Side chains at a nanobody interface with a UspA domain

The starting design is a 126-residue nanobody (VHH): QVQLVESGGGLVQAGGSLRLSCAVSGRTSSIKVMGWFRQAPGKEREFVAGILVKFNSTYVADSAKGRFTISRDNAKNSVYLQMDSLKPEDTALYYCAARDRPERIIMSREENYRYWGQGTQVTVSS

Its target is a UspA domain-containing protein from Burkholderiaceae: MTVVVLAADGSPSSEAAAARLVTRPLFAPPLVVHVVHVSPALGAAGRQVMPGAELALENKASAARAFDGVGAALGPLATEMHRHWVTGDPAHEIMRLAAELDADAIVVGSKRRGALANAILGSVATTILGKSQVPVVVVNRDEATTGT

Predicted structure:
Amino acid sequence: MTVVVLAADGSPSSEAAAARLVTRPLFAPPLVVHVVHVSPALGAAGRQVMPGAELALENKASAARAFDGVGAALGPLATEMHRHWVTGDPAHEIMRLAAELDADAIVVGSKRRGALANAILGSVATTILGKSQVPVVVVNRDEATTGT
Amino acid sequence: QVQLVESGGGLVQAGGSLRLSCAVSGRTSSIKVMGWFRQAPGKEREFVAGILVKFNSTYVADSAKGRFTISRDNAKNSVYLQMDSLKPEDTALYYCAARDRPERIIMSREENYRYWGQGTQVTVSS
């Protein structure tokens, strides 16, 4: 049994990371995927511009979209997909979850910027790579561009 | 010792909603995973939904996806199954189940659960 924590922020990068696992399987079945979405802990300014009830609904909708997008991309590859919705610092919450579940790996997407061909890691991926006690798999989205 | 008591079952028309509750008593701090299972007459018991208690994280079976939501109330030591858009095929005896370890679980496998309630009947009429 393989246990993987997959970061899902609702972006095309996180969905591409999930899809990439399907196209070239890295993990032996049965595969249990723990998909984690971390809602930002908005500061006082953020709370002042959005009522608490409206913020909760928006965060719930964002989490649902993130989980649905990754779920669609993973398809039947995962034996089970567990949905984790938490509030806090993304890198910290992802690493805490991986440790408490005895996960075999953390999977994150990367970004490409503009006309530069170089991959640019987001702050979440950079922090996880620097601090994680669990193997980290970074999936580059530029692999999704058509070759021909 | 942990005890699980289900409530909220009943008769409902197709398309209706019910909210099942599972009250947890005894050594509640030892419980890390909660699941809902159901058994229709003449069928094997099947997984419906599960939650990792401490993380408030969920998994829902394909048959219930988009219609059922599992949630938890830490203050009441209770886990809920909100069942919307109910269909006659949802008619079953619904069981609450629990486990004391969160790691390396396949939630849909009933052998992973140590504690079981007695069940609550849900009947959906057409």

Numbering runs sequentially along each chain and follows no antibody scheme. All structures and effects on binding here are computed, not measured.

The nanobody sits across strands, loops and a helix of the target. From CDR2, Phe55 rests on target His84, Leu97 and Glu100, Ser57 hydrogen-bonds to His84, and Tyr59 lies against Glu80. From CDR3, Glu103 meets target Leu101 and Asp102, Arg104 reaches Met1, Asp102 and Asp104, and Ile106, Met107 and Ser108 gather around target Glu80. This design is our first running best, and every substitution is in the nanobody.

Q: What happens with leucine in place of Tyr59?

A: It is expected to reduce affinity sharply. Tyrosine lies against target Glu80, and with leucine the nanobody has no reliably predicted placement. The smaller, branched side chain may be a poor substitute for a flat ring.

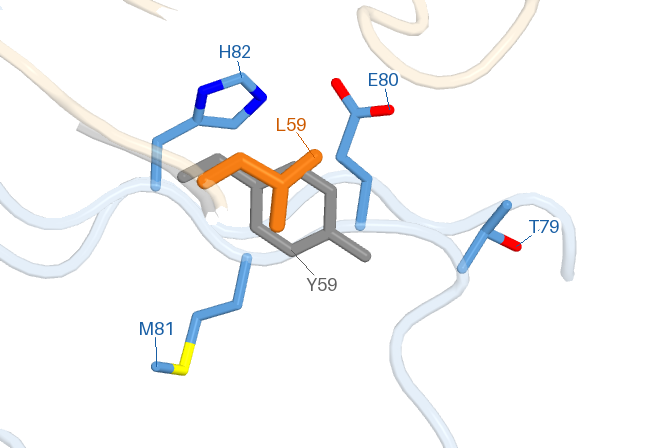
Leucine (orange) in place of Tyr59 (gray), with target Thr79, Glu80, Met81 and His82 in blue. Here and below, any dashes link polar atoms that lie close in one sampled model; the text counts only contacts that most of the models share.

Q: And tyrosine in place of Ser108?

A: This too is expected to reduce affinity greatly. Serine hydrogen-bonds to target Glu80 through both backbone and side chain, while the tyrosine design finds no dependable pose. Tyrosine has a hydroxyl as well, but probably holds it too far out.

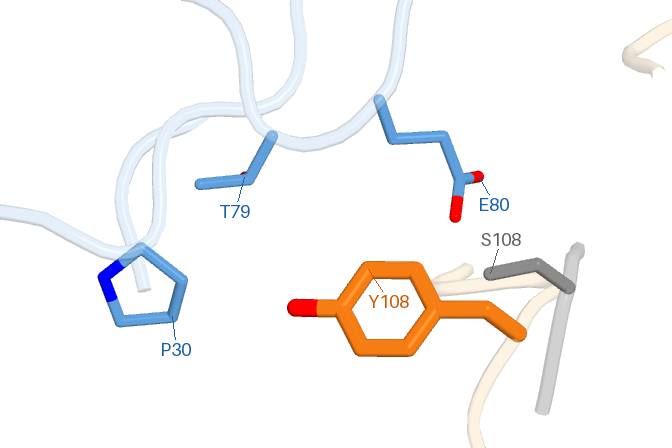
Tyrosine in place of Ser108, with target Pro30, Thr79 and Glu80.

Q: What about leucine in place of Ile105, in CDR3?

A: The substitution is expected to reduce affinity. Isoleucine grazes target Met1, Val32 and Glu80, and leucine grazes Val32, His34 and His82. Elsewhere the nanobody gains packing on target Arg96, Glu100 and Val32, but its Arg104 stops packing on Asp102 and its Ile106 leaves Pro30. Moving a branch point seems to disturb the neighbours.

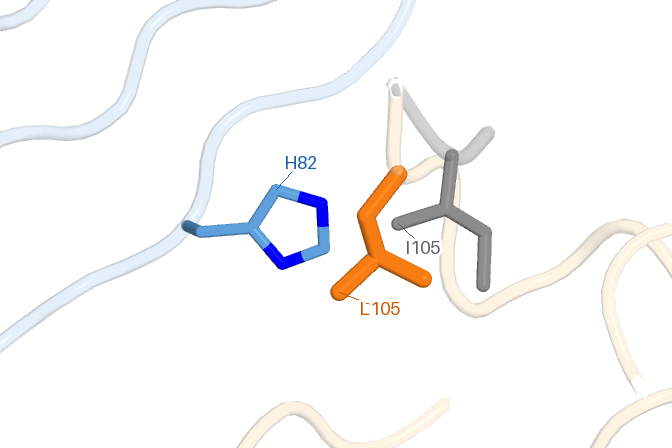
Leucine in place of Ile105, with target His82.

Q: How does asparagine in place of Arg114 fare?

A: It is expected to enhance affinity, and this design becomes the running best. Neither residue at this CDR3 position keeps contact with the target, so the contacts do not explain the gain.

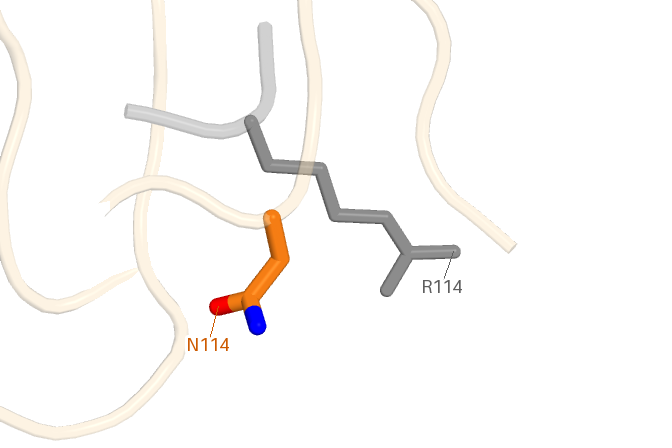
Asparagine in place of Arg114, with no target residue near enough to draw.

Q: Suppose we put tryptophan in place of Arg104 and lysine in place of Ser108?

A: Together they are expected to reduce affinity steeply, and the pose becomes uncertain. Arginine hydrogen-bonds to the backbone of target Met1 and Asp102 and forms a salt bridge with Asp104. Tryptophan lacks that charge, and lysine is much longer than the serine beside target Glu80. Either could be responsible.

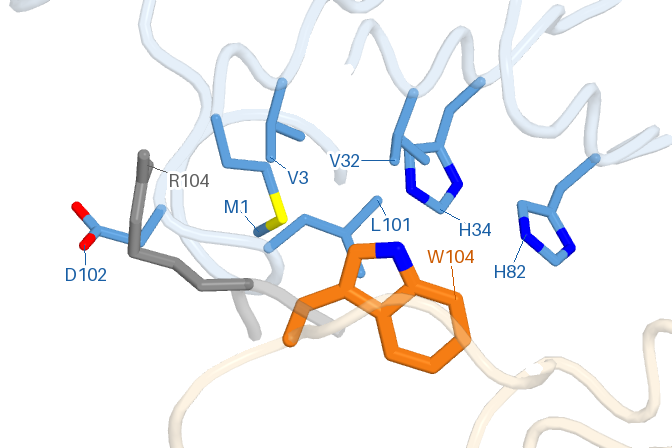
Tryptophan in place of Arg104, laid onto the earlier design's pose, with target residues including Met1, Leu101 and Asp102.

Q: What does valine in place of Ile106 do?

A: It is expected to reduce affinity greatly. In the running best, isoleucine nestles against target Met1, Pro30, Thr79 and Glu80, but with valine no trustworthy arrangement emerges. Valine is only one carbon smaller, which suggests that fit matters here beyond being hydrophobic.

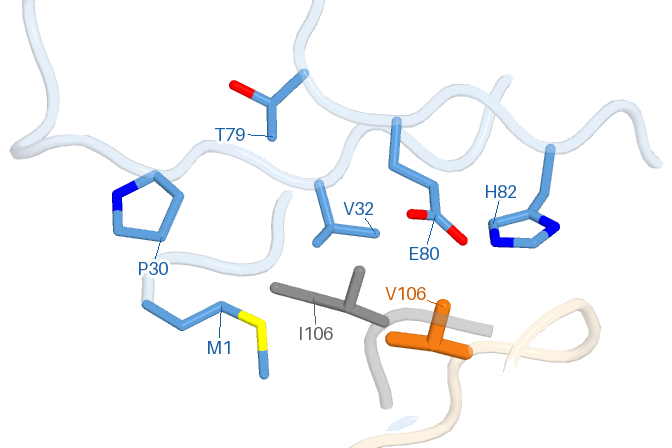
Valine in place of Ile106, with target residues including Met1, Pro30, Thr79 and Glu80.

Q: What of histidine in place of Arg104 with asparagine in place of Ile106?

A: The pair is expected to reduce affinity sharply, leaving no reliable pose. Histidine, shorter and mostly neutral, is unlikely to keep the salt bridge to target Asp104, and asparagine brings a polar amide to the patch by target Met1 and Pro30. Their effects cannot be separated here.

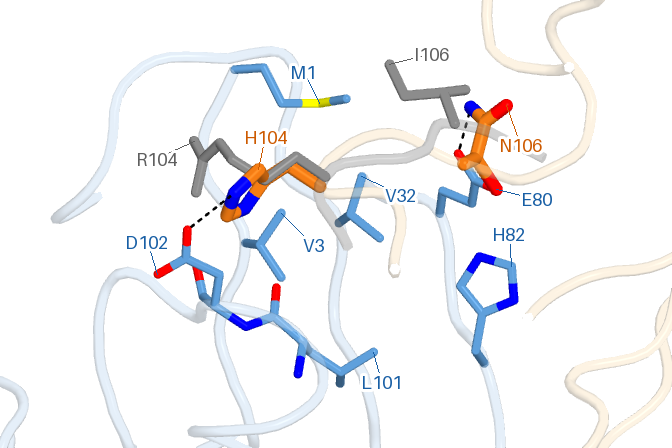
Histidine in place of Arg104 and asparagine in place of Ile106, with target residues including Met1, Glu80 and Asp102.

Q: And tyrosine in place of both Phe55 and Ile106?

A: This combination is expected to reduce affinity by a wide margin. In the running best, Phe55 covers target Arg96, Leu97 and Glu100 on the helix, and Ile106 occupies the patch by Pro30. The new design cannot be placed with confidence, perhaps because of the added hydroxyl at 55, the bulk at 106, or both.

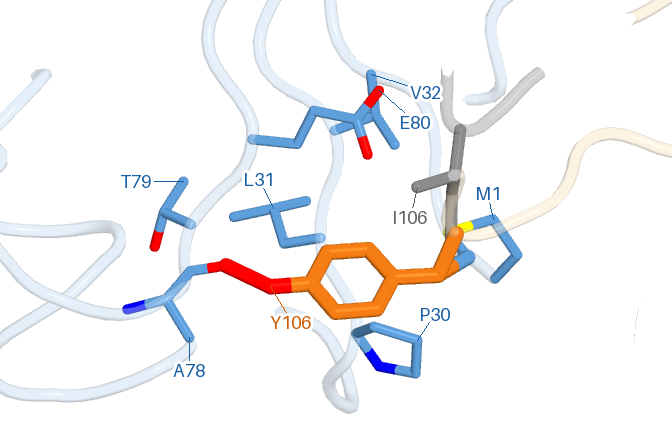
Tyrosine in place of Ile106, with target residues including Met1, Pro30, Thr79 and Glu80.

Q: What follows from asparagine in place of Met107 and histidine in place of Ser108?

A: They are expected to reduce affinity greatly. Both original residues hydrogen-bond through their backbones to target Glu80, and methionine also leans on His82. No dependable pose survives, possibly because even backbone bonds need side chains that let the loop lie close.

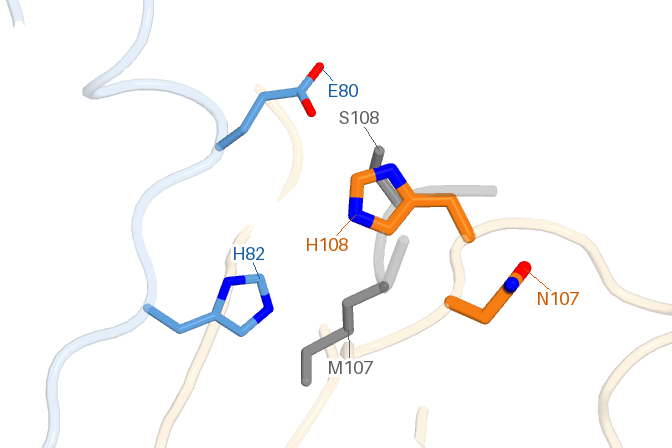
Asparagine in place of Met107 and histidine in place of Ser108, with target Glu80 and His82.

Q: How about asparagine in place of Ser108, alone?

A: This is also expected to reduce affinity sharply, with the placement again in doubt. Asparagine can donate hydrogen bonds, as serine does to target Glu80. But every replacement so far is larger than serine, so limited room is a reasonable inference.

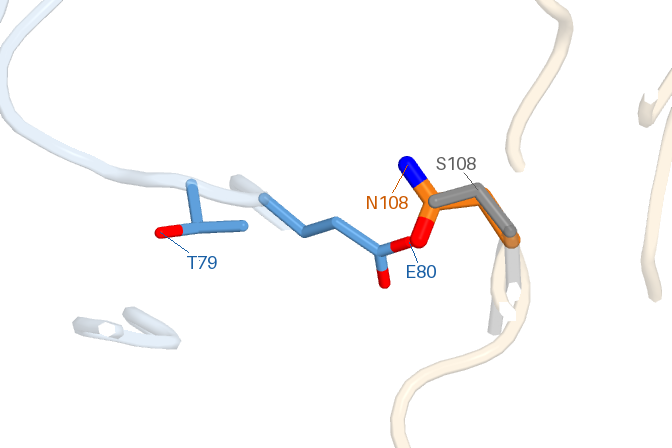
Asparagine in place of Ser108, laid onto the earlier design's pose, with target Thr79 and Glu80.

Q: What happens with leucine in place of Pro102 and glutamine in place of Glu103?

A: The pair is expected to enhance affinity, and both join Asn114 in the running best. Proline only brushes target Glu100 and Leu101, whereas leucine settles against Leu101. Glutamine keeps glutamate's packing on target Leu101 and Asp102 and adds a hydrogen bond to the Glu100 backbone. It also removes a negative charge beside an acidic surface. Both substitutions plausibly help, but neither is isolated.

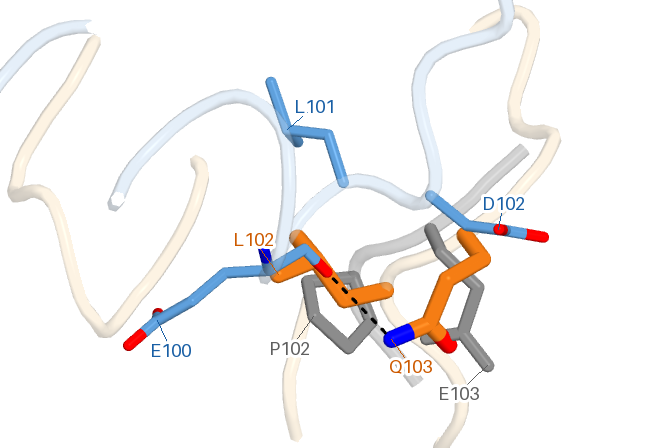
Leucine in place of Pro102 and glutamine in place of Glu103, with target Glu100, Leu101 and Asp102.

Q: What about phenylalanine in place of Ser29, in CDR1, and glutamate in place of Asn112, in CDR3?

A: Affinity is expected to stay about the same, and neither is carried forward. Neither position holds a contact with the target before or after, though nanobody Tyr59 picks up packing on target Met81.

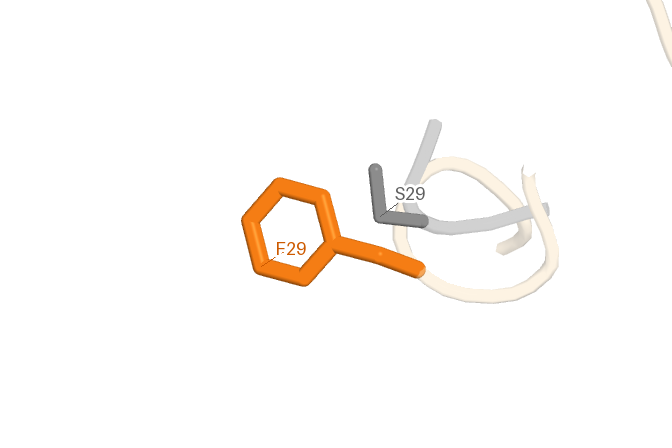
Phenylalanine in place of Ser29, with no target residue near enough to draw.

Q: How does histidine in place of Lys54, in CDR2, fare?

A: It is expected to reduce affinity. Lysine forms a salt bridge with target Glu100, despite the like charge of nearby Arg96, while histidine makes no lasting contact. Nanobody Ser57 also loses its hydrogen bond to target His84, and Ile106 its packing on Thr79, though Leu102 gains contact with Glu100. The salt bridge appears to outweigh the repulsion.

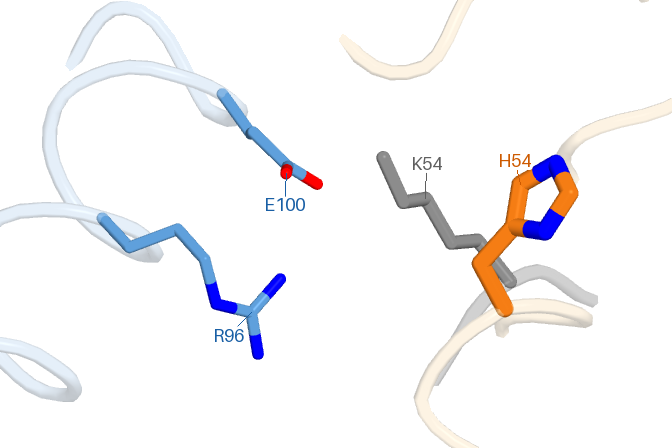
Histidine in place of Lys54, with target Arg96 and Glu100.

Q: And leucine in place of Gln103?

A: This substitution is expected to reduce affinity greatly. Leucine still lies against target Leu101 and Asp102, but the hydrogen bond to the Glu100 backbone is gone. Nanobody Ser57 also loses a bond to the backbone of target Arg83 while gaining packing on His84. Position 103 seems to need a polar group as well as bulk.

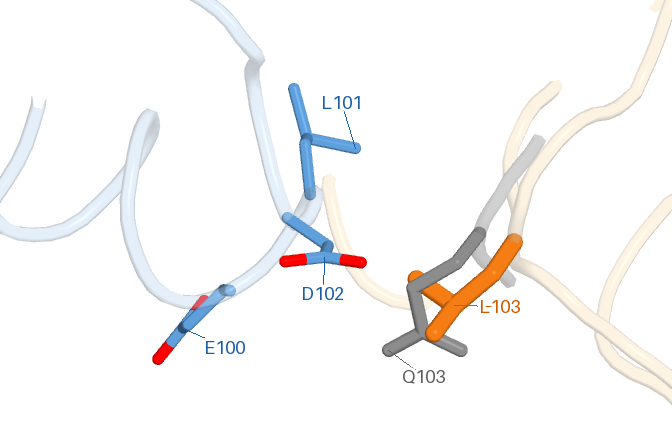
Leucine in place of Gln103, with target Glu100, Leu101 and Asp102.

Q: What does phenylalanine in place of Leu52, in CDR2, do?

A: It is expected to enhance affinity, giving a new running best. Leucine scarcely reaches target His34 and His84, whereas phenylalanine presses against both and His82 too. An aromatic ring probably suits this histidine cluster. Elsewhere, nanobody Ser57 and Leu102 gain packing on target His84 and Glu100, respectively, and Arg104 adds a salt bridge to target Asp102.

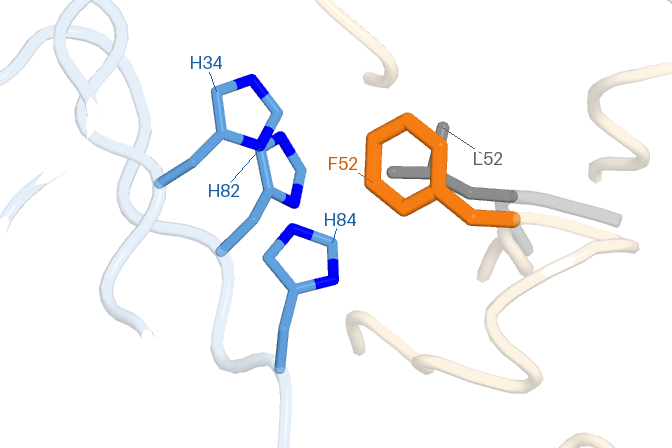
Phenylalanine in place of Leu52, with target His34, His82 and His84.

Q: Suppose we put histidine in place of Gln103 and asparagine in place of Ile106?

A: The pair is expected to reduce affinity, so the running best stands. Histidine hydrogen-bonds to target Asp102 and, backbone to backbone, to Glu100, but loses glutamine's packing on Leu101. Asparagine only skims target Met1, Val32 and Glu80. Nanobody Phe55 leaves target His84, and Arg104 loses its salt bridge to Asp102. Looser packing may explain the decline, but it is unclear why this design suffers less than earlier ones that replace Ile106.

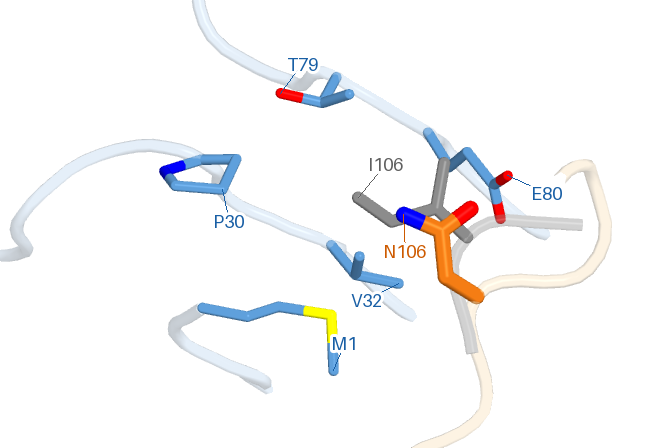
Asparagine in place of Ile106, with target Met1, Pro30, Val32, Thr79 and Glu80.

The best design overall carries Phe52, Leu102, Gln103 and Asn114, which together are expected to enhance affinity greatly over the start: QVQLVESGGGLVQAGGSLRLSCAVSGRTSSIKVMGWFRQAPGKEREFVAGIFVKFNSTYVADSAKGRFTISRDNAKNSVYLQMDSLKPEDTALYYCAARDRLQRIIMSREENYNYWGQGTQVTVSS

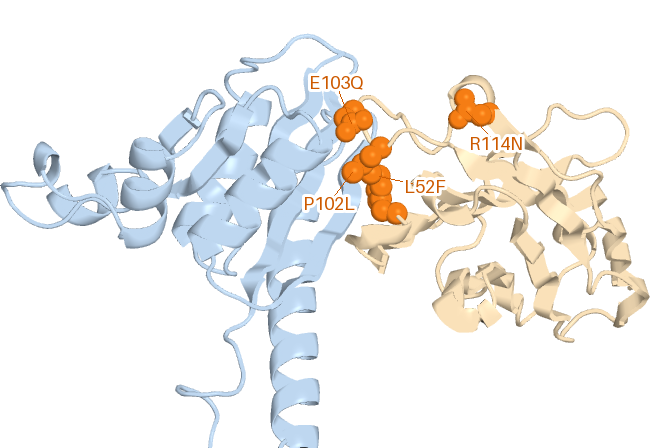
The final complex, with the target pale blue, the nanobody pale orange and side chains that differ from the start as orange spheres.

So what does this target want from a binder? Around target Glu80, the predictions favor keeping the nanobody's aromatic Tyr59, closely fitting Ile106 and small, hydrogen-bonding Ser108, along with Ile105 and Met107. Against the target's histidine cluster they favor phenylalanine at 52, with Phe55 and Ser57 meeting target His84.

Along the acidic stretch from target Glu100 to Asp104, they favor positive charges at nanobody positions 54 and 104, a neutral hydrogen-bond donor at 103, and leucine at 102 against target Leu101. The evidence for Phe55, Leu102, Arg104 and Met107 rests on contacts and paired substitutions, and the preference for Asn114 is unexplained. The predictions argue against enlarging Ser108, reshaping Ile106, giving up the salt bridges, or making position 103 purely hydrophobic.